An arginine stands on one strand of the target, a YbaY family lipoprotein from Variovorax, bringing positive charge to a site lined with leucine, isoleucine and valine and bordered by loops. The binder is a nanobody. All structures and all gains or losses in binding here are computed predictions, with no measurement to confirm them.

Target: MTGTVAYRERIALDPAAEVVVQLLDVSRMDAPSTVLAEQRFKADGRQPPFAYELKADAARIDPRMRYAVSARISRGEQLLFINDTQYSVLTQGNGTSANLVLVRVTQSPR

Starting nanobody: QVQLVESGGGLVQAGGSLRLSCAASGSISDYEEAGWYRQAPGKQRELVAAIYNYDGLYYADSVKGRFTLSRDNAKNTVYLQMNSLKPEDTAVYYCNVGGWGGYWGQGTQVTVSS

The predicted pose of the binder on its target:
């Protein structure tokens, strides 16, 4: 499970900013999603797009279930970017790659 | 564990207003995200608006200036004021805490007729 994480804003990330990419089981509407795989890495002076690889146990993938990739970028506890749409993968006619375009979380003045 | 109960959906004419409420069974301030997503027929679920820790805020471009998100931490409740509604806003609206990997309400239908 591979792909990229990017955003459209012309914003350089602090090298200490952290990119987190997760493979989620999103089949249940009444329960939290199960995290099947996760990659965390620092921006470390790199520019988008950021390549990622998620390794998930194929035996845990049920063709009847729904899976998605989510990503976020944070600096410390402050969230900077998130995905605003579902990026479906693996089942339901979806592939093994997702290229996420994230949206910016703005900050209220205070 | 948190349970989320949405209310305030319904049928409304284009240009009208609705206010959605989401009552949480636990503290919503324990979660990085609190907000609203929506899913229209035949489309994937999308983030509409959310409040994040440290005064982070997001509104989808399609709703900016029309929708206002607020929360009352003492009541563990999140509100979405929806003004100038359009038929394109027709969807099931889901309350959420914790983001894509978090907790979801059962959803409330909003239907905007032309």
């Amino acid at each position: 499970m591979t792909g990229t994480v990017a955003y459209r804003e012309r914003i350089a990330l602090d090298p200490a900013a952290e990119v987190v990419v997760q493979l989620l089981d999103v089949s249940r509407m009444d329960a939290p999603s199960t995290v099947l795989a996760e990659q965390r890495f620092k921006a470390d002076g790199r520019q988008p797009p950021f390549a990622y690889e998620l390794k998930a146990d194929a035996a845990r993938i049920d063709p009847r279930m729904r899976y998605a990739v989510s990503a976020r970028i944070s600096r410390g506890e402050q969230l900077l970017f998130i995905n605003d749409t579902q990026y479906s993968v693996l089942t339901q006619g979806n592939g093994t790659s997702a290229n996420l375009v994230l949206v910016r979380v703005t900050q209220s003045p205070r | 564990q948190v349970q989320l109960v949405e209310s305030g959906g319904g049928l409304v004419q284009a240009g009208g207003s609705l206010r959605l409420s989401c009552a949480a069974s636990g503290s919503i301030s324990d979660y990085e995200e609190a907000g609203w997503y929506r899913q229209a027929p035949g489309k994937q679920r999308e983030l509409v608006a959310a409040i994040y820790n440290y005064d982070g805020l997001y509104y989808a471009d399609s709703v900016k200036g029309r929708f206002t998100l607020s929360r009352d931490n003492a009541k563990n409740t999140v509100y979405l004021q929806m003004n100038s509604l359009k038929p394109e806003d027709t969807a099931v609206y889901y309350c959420n805490v914790g983001g894509w990997g978090g907790y979801w309400g059962q959803g409330t239908q909003v239907t905007v007729s032309s």

Numbering runs sequentially along each chain, not by an antibody scheme. Mutations are always in the binder, and each variant is built on and compared with the incumbent, the best design so far.

## Variant 1

Is binding preserved, improved or reduced following p.Gly56Leu+p.Trp100Asn?

Prediction: greatly reduced. Gly56 in CDR2 only grazes the target, but Trp100 in CDR3 lies against target Ser70 and Asn83 through Gln86, and hydrogen-bonds to the Asn83 backbone. The variant cannot be placed reliably. Losing the broad indole ring is the likelier cause, though neither mutation is isolated.

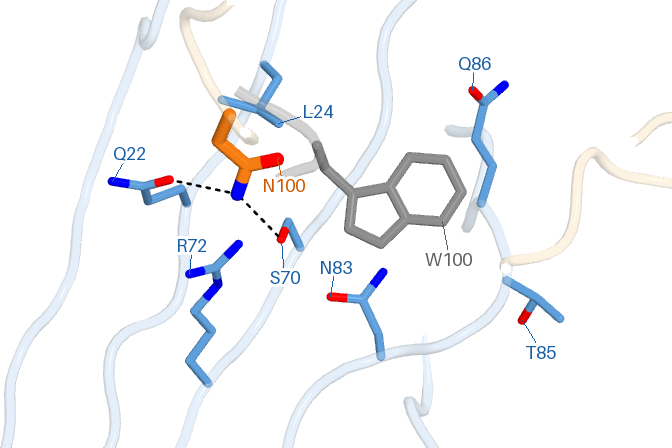
p.Trp100Asn near target Ser70, Asn83 and Gln86, with the old side chain gray, the new one orange and target residues blue. These views use one predicted model apiece and draw its polar contacts as dashes; a bond that most other predictions lack is treated as absent in the text.

## Variant 2

Does p.Tyr58Asn+p.Trp100Phe improve recognition of the target?

Prediction: no, recognition worsens sharply. In CDR2, Tyr58 hydrogen-bonds to target Asp84 and packs against Val103; asparagine trades both for a bond to the Arg104 backbone. Phe100 keeps most of tryptophan's packing but misses target Ser70 and has no ring NH to offer the Asn83 backbone.

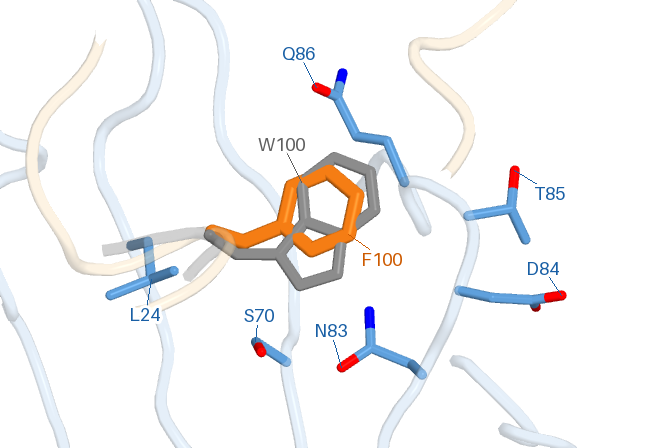
p.Trp100Phe with target Ser70 and Asn83 through Gln86.

## Variant 3

How does p.Tyr58Asn alone alter the interaction?

Prediction: it is diminished. The short amide merely brushes target Ile82, Val103 and Arg104, and a new salt bridge from binder Asp55 to target Arg110 does not compensate. The loss is milder than in variant 2, suggesting that Phe100 carries its own cost.

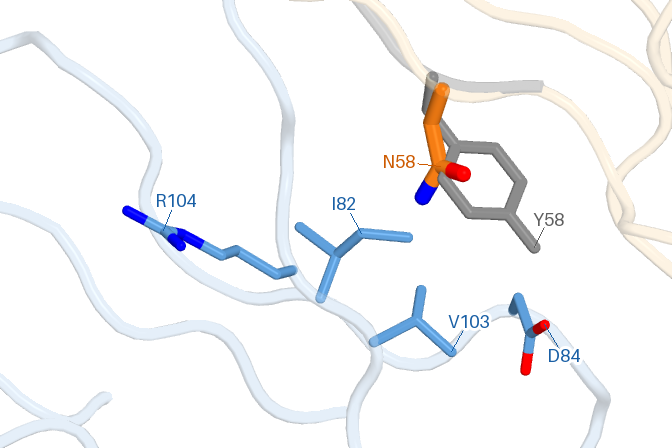
p.Tyr58Asn with target Ile82, Asp84, Val103 and Arg104.

## Variant 4

Is binding diminished in the p.Gly101Tyr variant?

Prediction: yes, diminished. Where this CDR3 glycine makes only light contact, tyrosine packs against target Leu24 and Ser33 and bonds backbone to backbone with Ser33. However, binder Trp100 loses its packing on target Asp84, so the added bulk may unseat its neighbor.

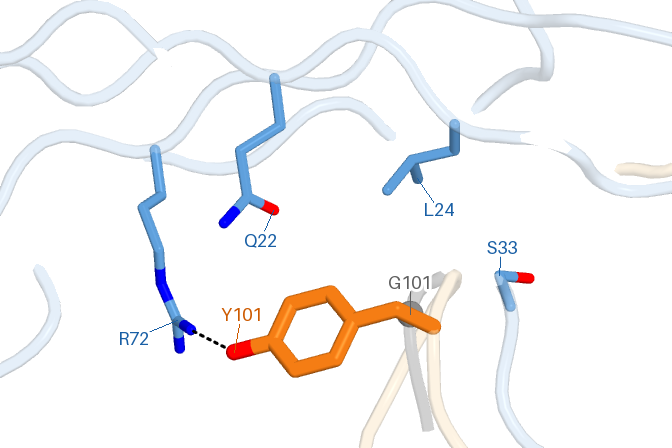
p.Gly101Tyr with target Gln22, Leu24, Ser33 and Arg72.

## Variant 5

Is p.Tyr52Leu+p.Gly102Phe an upgrade?

Prediction: no, a downgrade. Leu52 in CDR2 keeps tyrosine's contacts with target Ile82 and Val105 but drops Leu79. Phe102 in CDR3, like glycine, only skims target Ala31 through Ser33. Binder Asn53 gains target Leu79, while binder Tyr54 and Asp55 lose hydrogen bonds to target Glu77 and Ser108. Either mutation could be responsible.

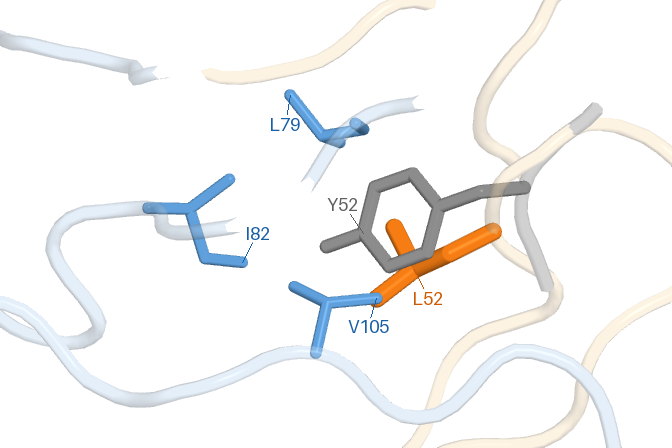
p.Tyr52Leu with target Leu79, Ile82 and Val105.

## Variant 6

What happens to binding with p.Gly56Leu+p.Tyr103Leu?

Prediction: it likely goes up. Leu56 packs against target Val105 and Thr106, which glycine scarcely reaches. In CDR3, Leu103 extends tyrosine's contact with target Pro32 to Asp30 and Ala31. Both plausibly bury more nonpolar surface, though their contributions cannot be separated.

The salt bridge to target Arg72 passes from binder Glu32 to Glu33, binder Asn53 replaces Tyr54 as the partner of target Glu77, and binder Trp104 gains a backbone bond to target Met29. This variant becomes the incumbent.

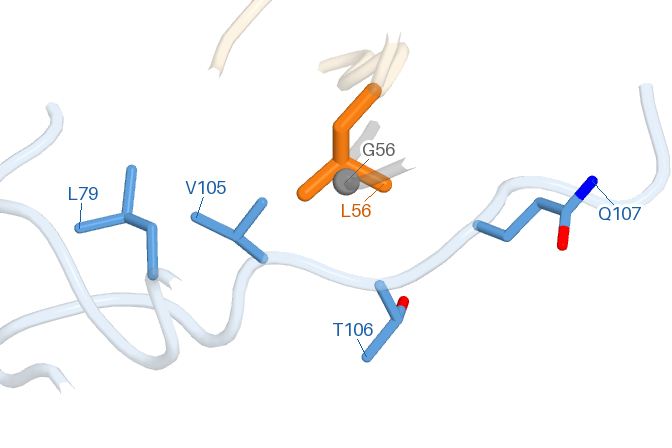
p.Gly56Leu with target Val105, Thr106 and Gln107.

## Variant 7

Is binding preserved, improved or reduced after p.Tyr58Phe+p.Gly102Ala?

Prediction: greatly reduced. Tyr58 now rests on target Val103 and Val105, whereas phenylalanine keeps only Val103. Ala102 stays as peripheral as glycine, and binder Trp104 loses its bond to target Met29. The missing hydroxyl, a stiffer CDR3, or both may be responsible.

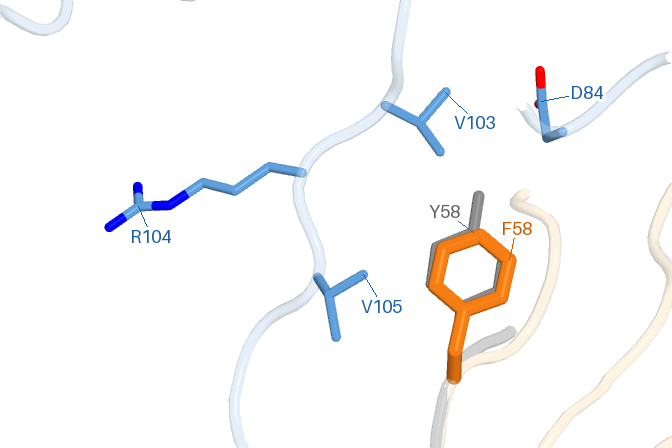
p.Tyr58Phe with target Asp84, Val103 and Val105.

## Variant 8

Does p.Glu33Leu+p.Leu103Asn confer better recognition?

Prediction: no, it becomes much worse. Leu33 in CDR1 cannot pair with target Arg72, and polar Asn103 gives up leucine's packing on target Asp30 through Pro32. The binder shifts: its Glu32 takes over the salt bridge, but its Tyr52 leaves target Leu79 and Ile82.

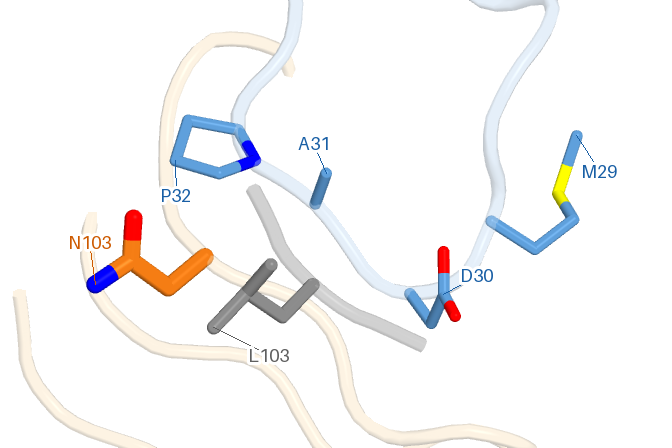
p.Leu103Asn with target Met29 through Pro32.

## Variant 9

How does p.Leu57Lys change the interaction?

Prediction: it is strongly diminished. In CDR2, Leu57 lightly touches target Thr106 and Ser108, and lysine only brushes Val105. Binder Tyr54 displaces Asn53 at target Glu77, and binder Glu32 regains target Arg72. These contacts do not explain so large a loss.

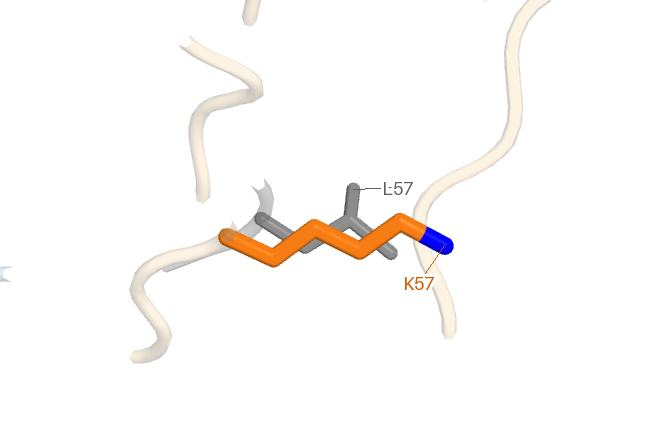
p.Leu57Lys, with no target residue near enough to draw.

## Variant 10

Is binding diminished by p.Trp100Leu?

Prediction: yes, severely. Tryptophan's contacts with target Ser70 and Asn83 through Gln86 give way to a complex with no reliable arrangement. Hydrophobicity alone seems insufficient: leucine, like asparagine and phenylalanine, lacks the indole's combination of breadth and a hydrogen-bond donor.

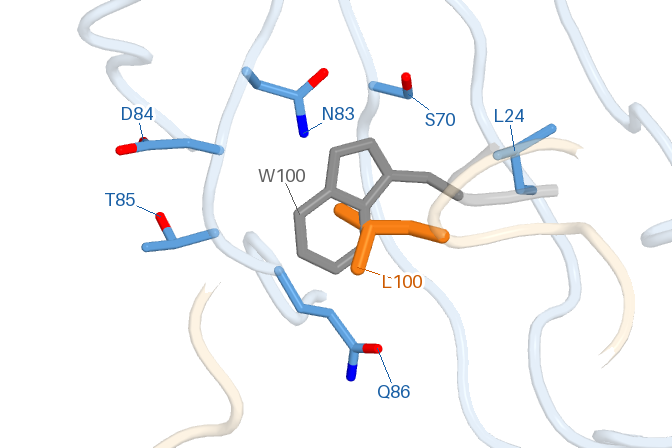
p.Trp100Leu with target Ser70 and Asn83 through Gln86.

## Variant 11

Is p.Tyr58Ile an upgrade?

Prediction: no, a downgrade. Isoleucine holds target Val105 but loses Val103. No replacement tried here covers both valines, which suggests that tyrosine's full length matters.

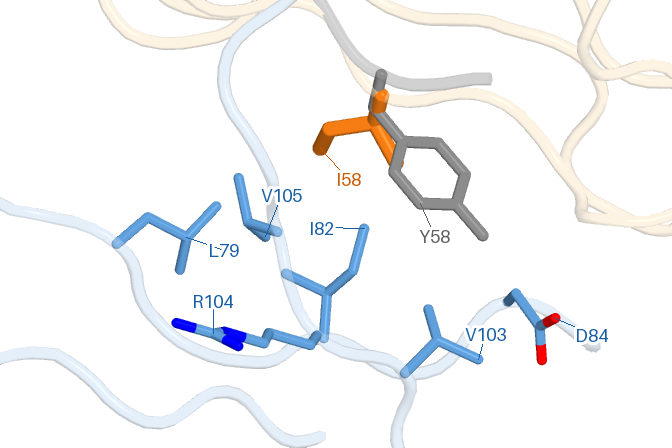
p.Tyr58Ile with target Asp84, Val103 and Val105.

## Variant 12

What happens to binding with p.Tyr52His+p.Gly102Glu?

Prediction: it likely falls steeply. Tyr52 packs against target Leu79 and Ile82, and Gly102 skirts the target's Met29 to Ser33 loop; the variant finds no dependable placement. Histidine may be too polar for that patch, or glutamate too large and charged for the loop.

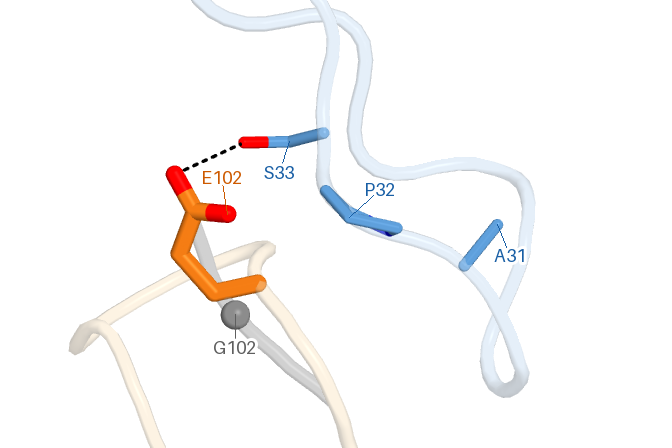
p.Gly102Glu with target Ala31, Pro32 and Ser33.

## Variant 13

Does p.Tyr52Trp preserve, improve or reduce binding?

Prediction: it reduces it. Tryptophan adds target Val105 to tyrosine's Leu79 and Ile82 contacts. Yet binder Glu33 loses target Arg72 and binder Asn53 loses target Glu77, so the larger ring may push its polar neighbors out of position.

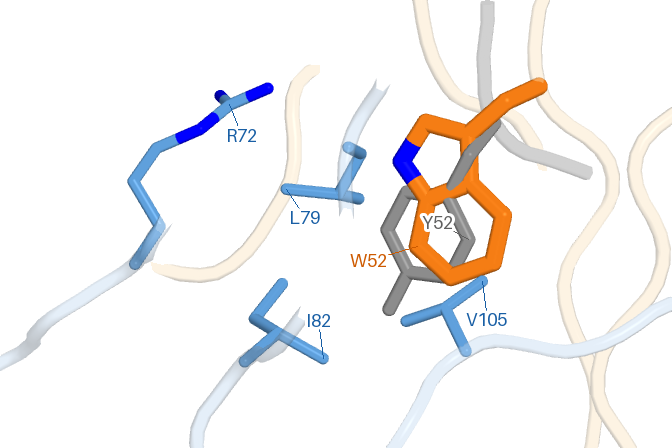
p.Tyr52Trp with target Arg72, Leu79, Ile82 and Val105.

## Variant 14

Does p.Glu33Val improve recognition?

Prediction: no, recognition is far worse. Valine cannot replace the salt bridge to target Arg72, and no convincing complex emerges. Together with variant 8, this suggests that the arginine needs an acidic partner at this position.

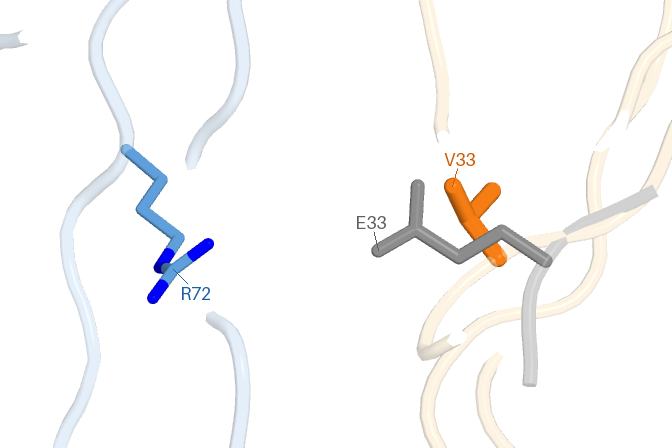
p.Glu33Val with target Arg72.

## Variant 15

How does p.Ala34Leu+p.Tyr52Leu alter the interaction?

Prediction: it is enhanced. Leu52 packs against target Leu79 and Val105, where tyrosine meets Leu79 and Ile82. Neither alanine nor leucine at CDR1 position 34 holds a steady target contact, so any effect there is presumably indirect. Leu52 also appears in the unsuccessful variant 5, with a different partner and background, and cannot take sole credit. Both mutations join the incumbent.

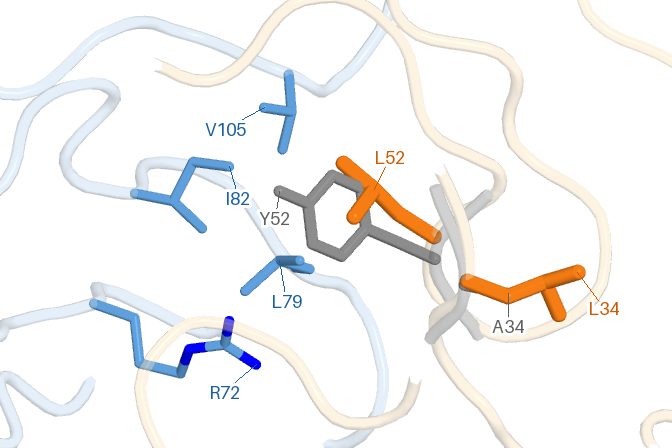
p.Ala34Leu+p.Tyr52Leu with target Arg72, Leu79, Ile82 and Val105.

## Variant 16

Is binding diminished in the p.Asn53Asp+p.Leu56Glu variant?

Prediction: yes, diminished. Asp53 lacks the amide donor with which asparagine probably bonds to the target's Glu77 backbone, and loses that contact. Glu56 abandons leucine's packing on target Val105 and only grazes Thr106. Negative charge seems ill suited to both spots, although neither is tested alone.

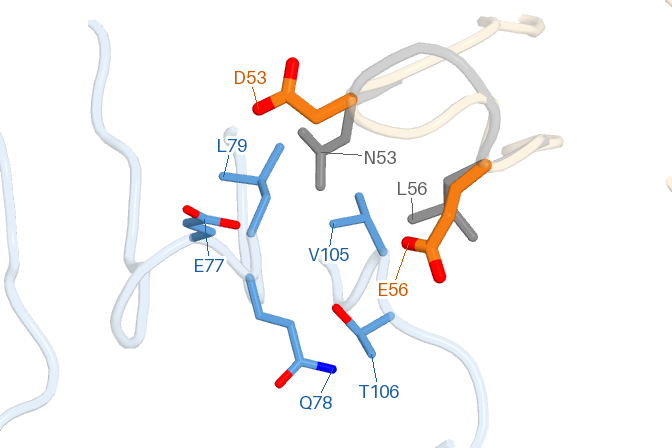
p.Asn53Asp+p.Leu56Glu with target Glu77, Val105 and Thr106.

## Variant 17

Is p.Leu103Ile an upgrade?

Prediction: yes, an upgrade. Isoleucine covers the same target residues, Asp30 through Pro32, and binder Gln1 gains packing on target Ala31. Branching nearer the backbone may fit this loop better, though the contacts differ little. Ile103 is carried forward.

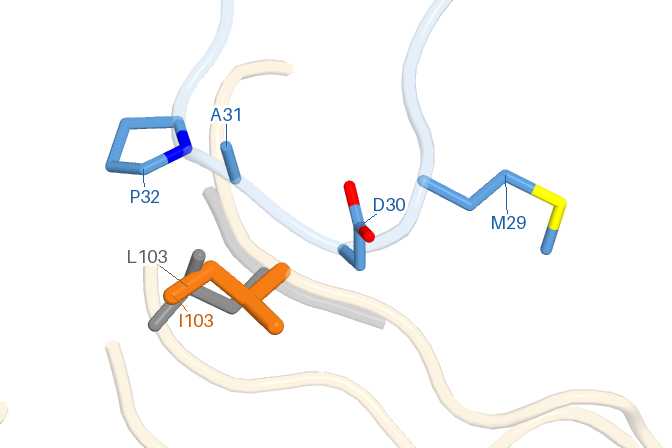
p.Leu103Ile with target Met29 through Pro32.

## Variant 18

What happens to binding with p.Leu52Asn+p.Gly101Ser?

Prediction: it likely drops a long way. Leu52 now spans target Leu79, Ile82 and Val105; asparagine packs only against Val105 and bonds to the Leu79 backbone. Ser101 exchanges glycine's backbone bond with target Ser33 for a bond to Gln22 and packing on Leu24. The salt bridge to target Arg72 slips from binder Glu33 to Glu32. The new polar contacts apparently do not repay what is lost.

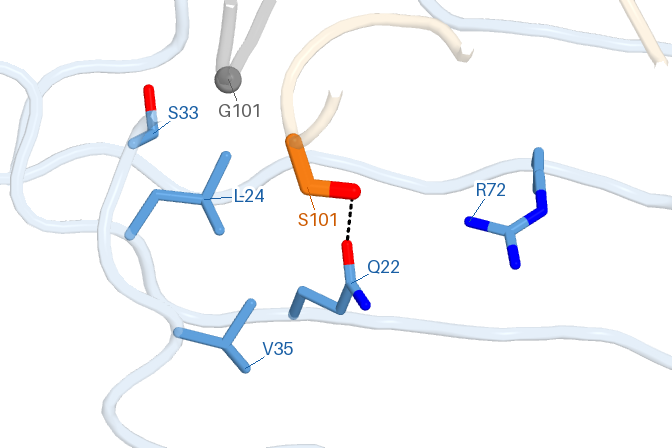
p.Gly101Ser with target Gln22, Leu24 and Ser33.

## What the target wants

The best design is variant 17, carrying p.Ala34Leu+p.Tyr52Leu+p.Gly56Leu+p.Leu103Ile. It has a confidently modelled interface and is predicted to bind far better than the starting nanobody.

Final nanobody: QVQLVESGGGLVQAGGSLRLSCAASGSISDYEELGWYRQAPGKQRELVAAILNYDLLYYADSVKGRFTLSRDNAKNTVYLQMNSLKPEDTAVYYCNVGGWGGIWGQGTQVTVSS

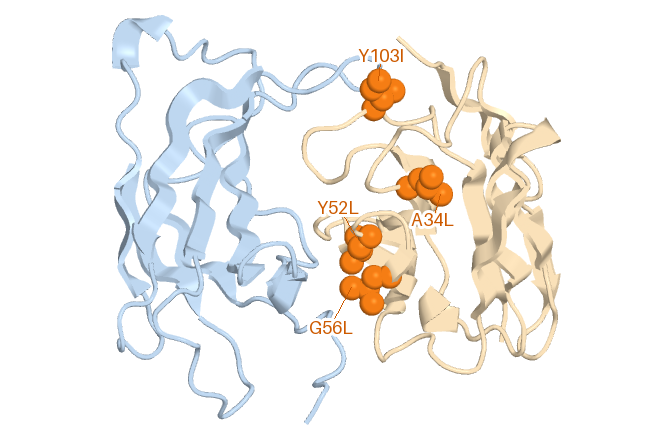
The final complex, with the target pale blue, the binder pale orange and side chains that differ from the start as orange spheres.

The predictions favor three anchors on the binder: tryptophan at 100 against target Ser70 and Asn83 through Gln86, glutamate at 33 opposite target Arg72, and tyrosine at 58 across target Val103 and Val105.

Around these they favor medium aliphatic side chains: isoleucine at 103 on the target's Asp30 to Pro32 loop, and leucines at 52 and 56 on the patch formed by target Leu79, Ile82 and Val105. The evidence for those leucines, and for Leu34, comes only from paired mutations. Binder Asn53 supplies a hydrogen bond to the target's Glu77 backbone.

The predictions argue against replacing the anchors, putting tryptophan at 52 or lysine at 57, and enlarging Gly101. More tentatively, they disfavor replacing Gly102 or putting polar side chains at 52, 56 and 103. A new contact is worth little here if it dislodges an existing one.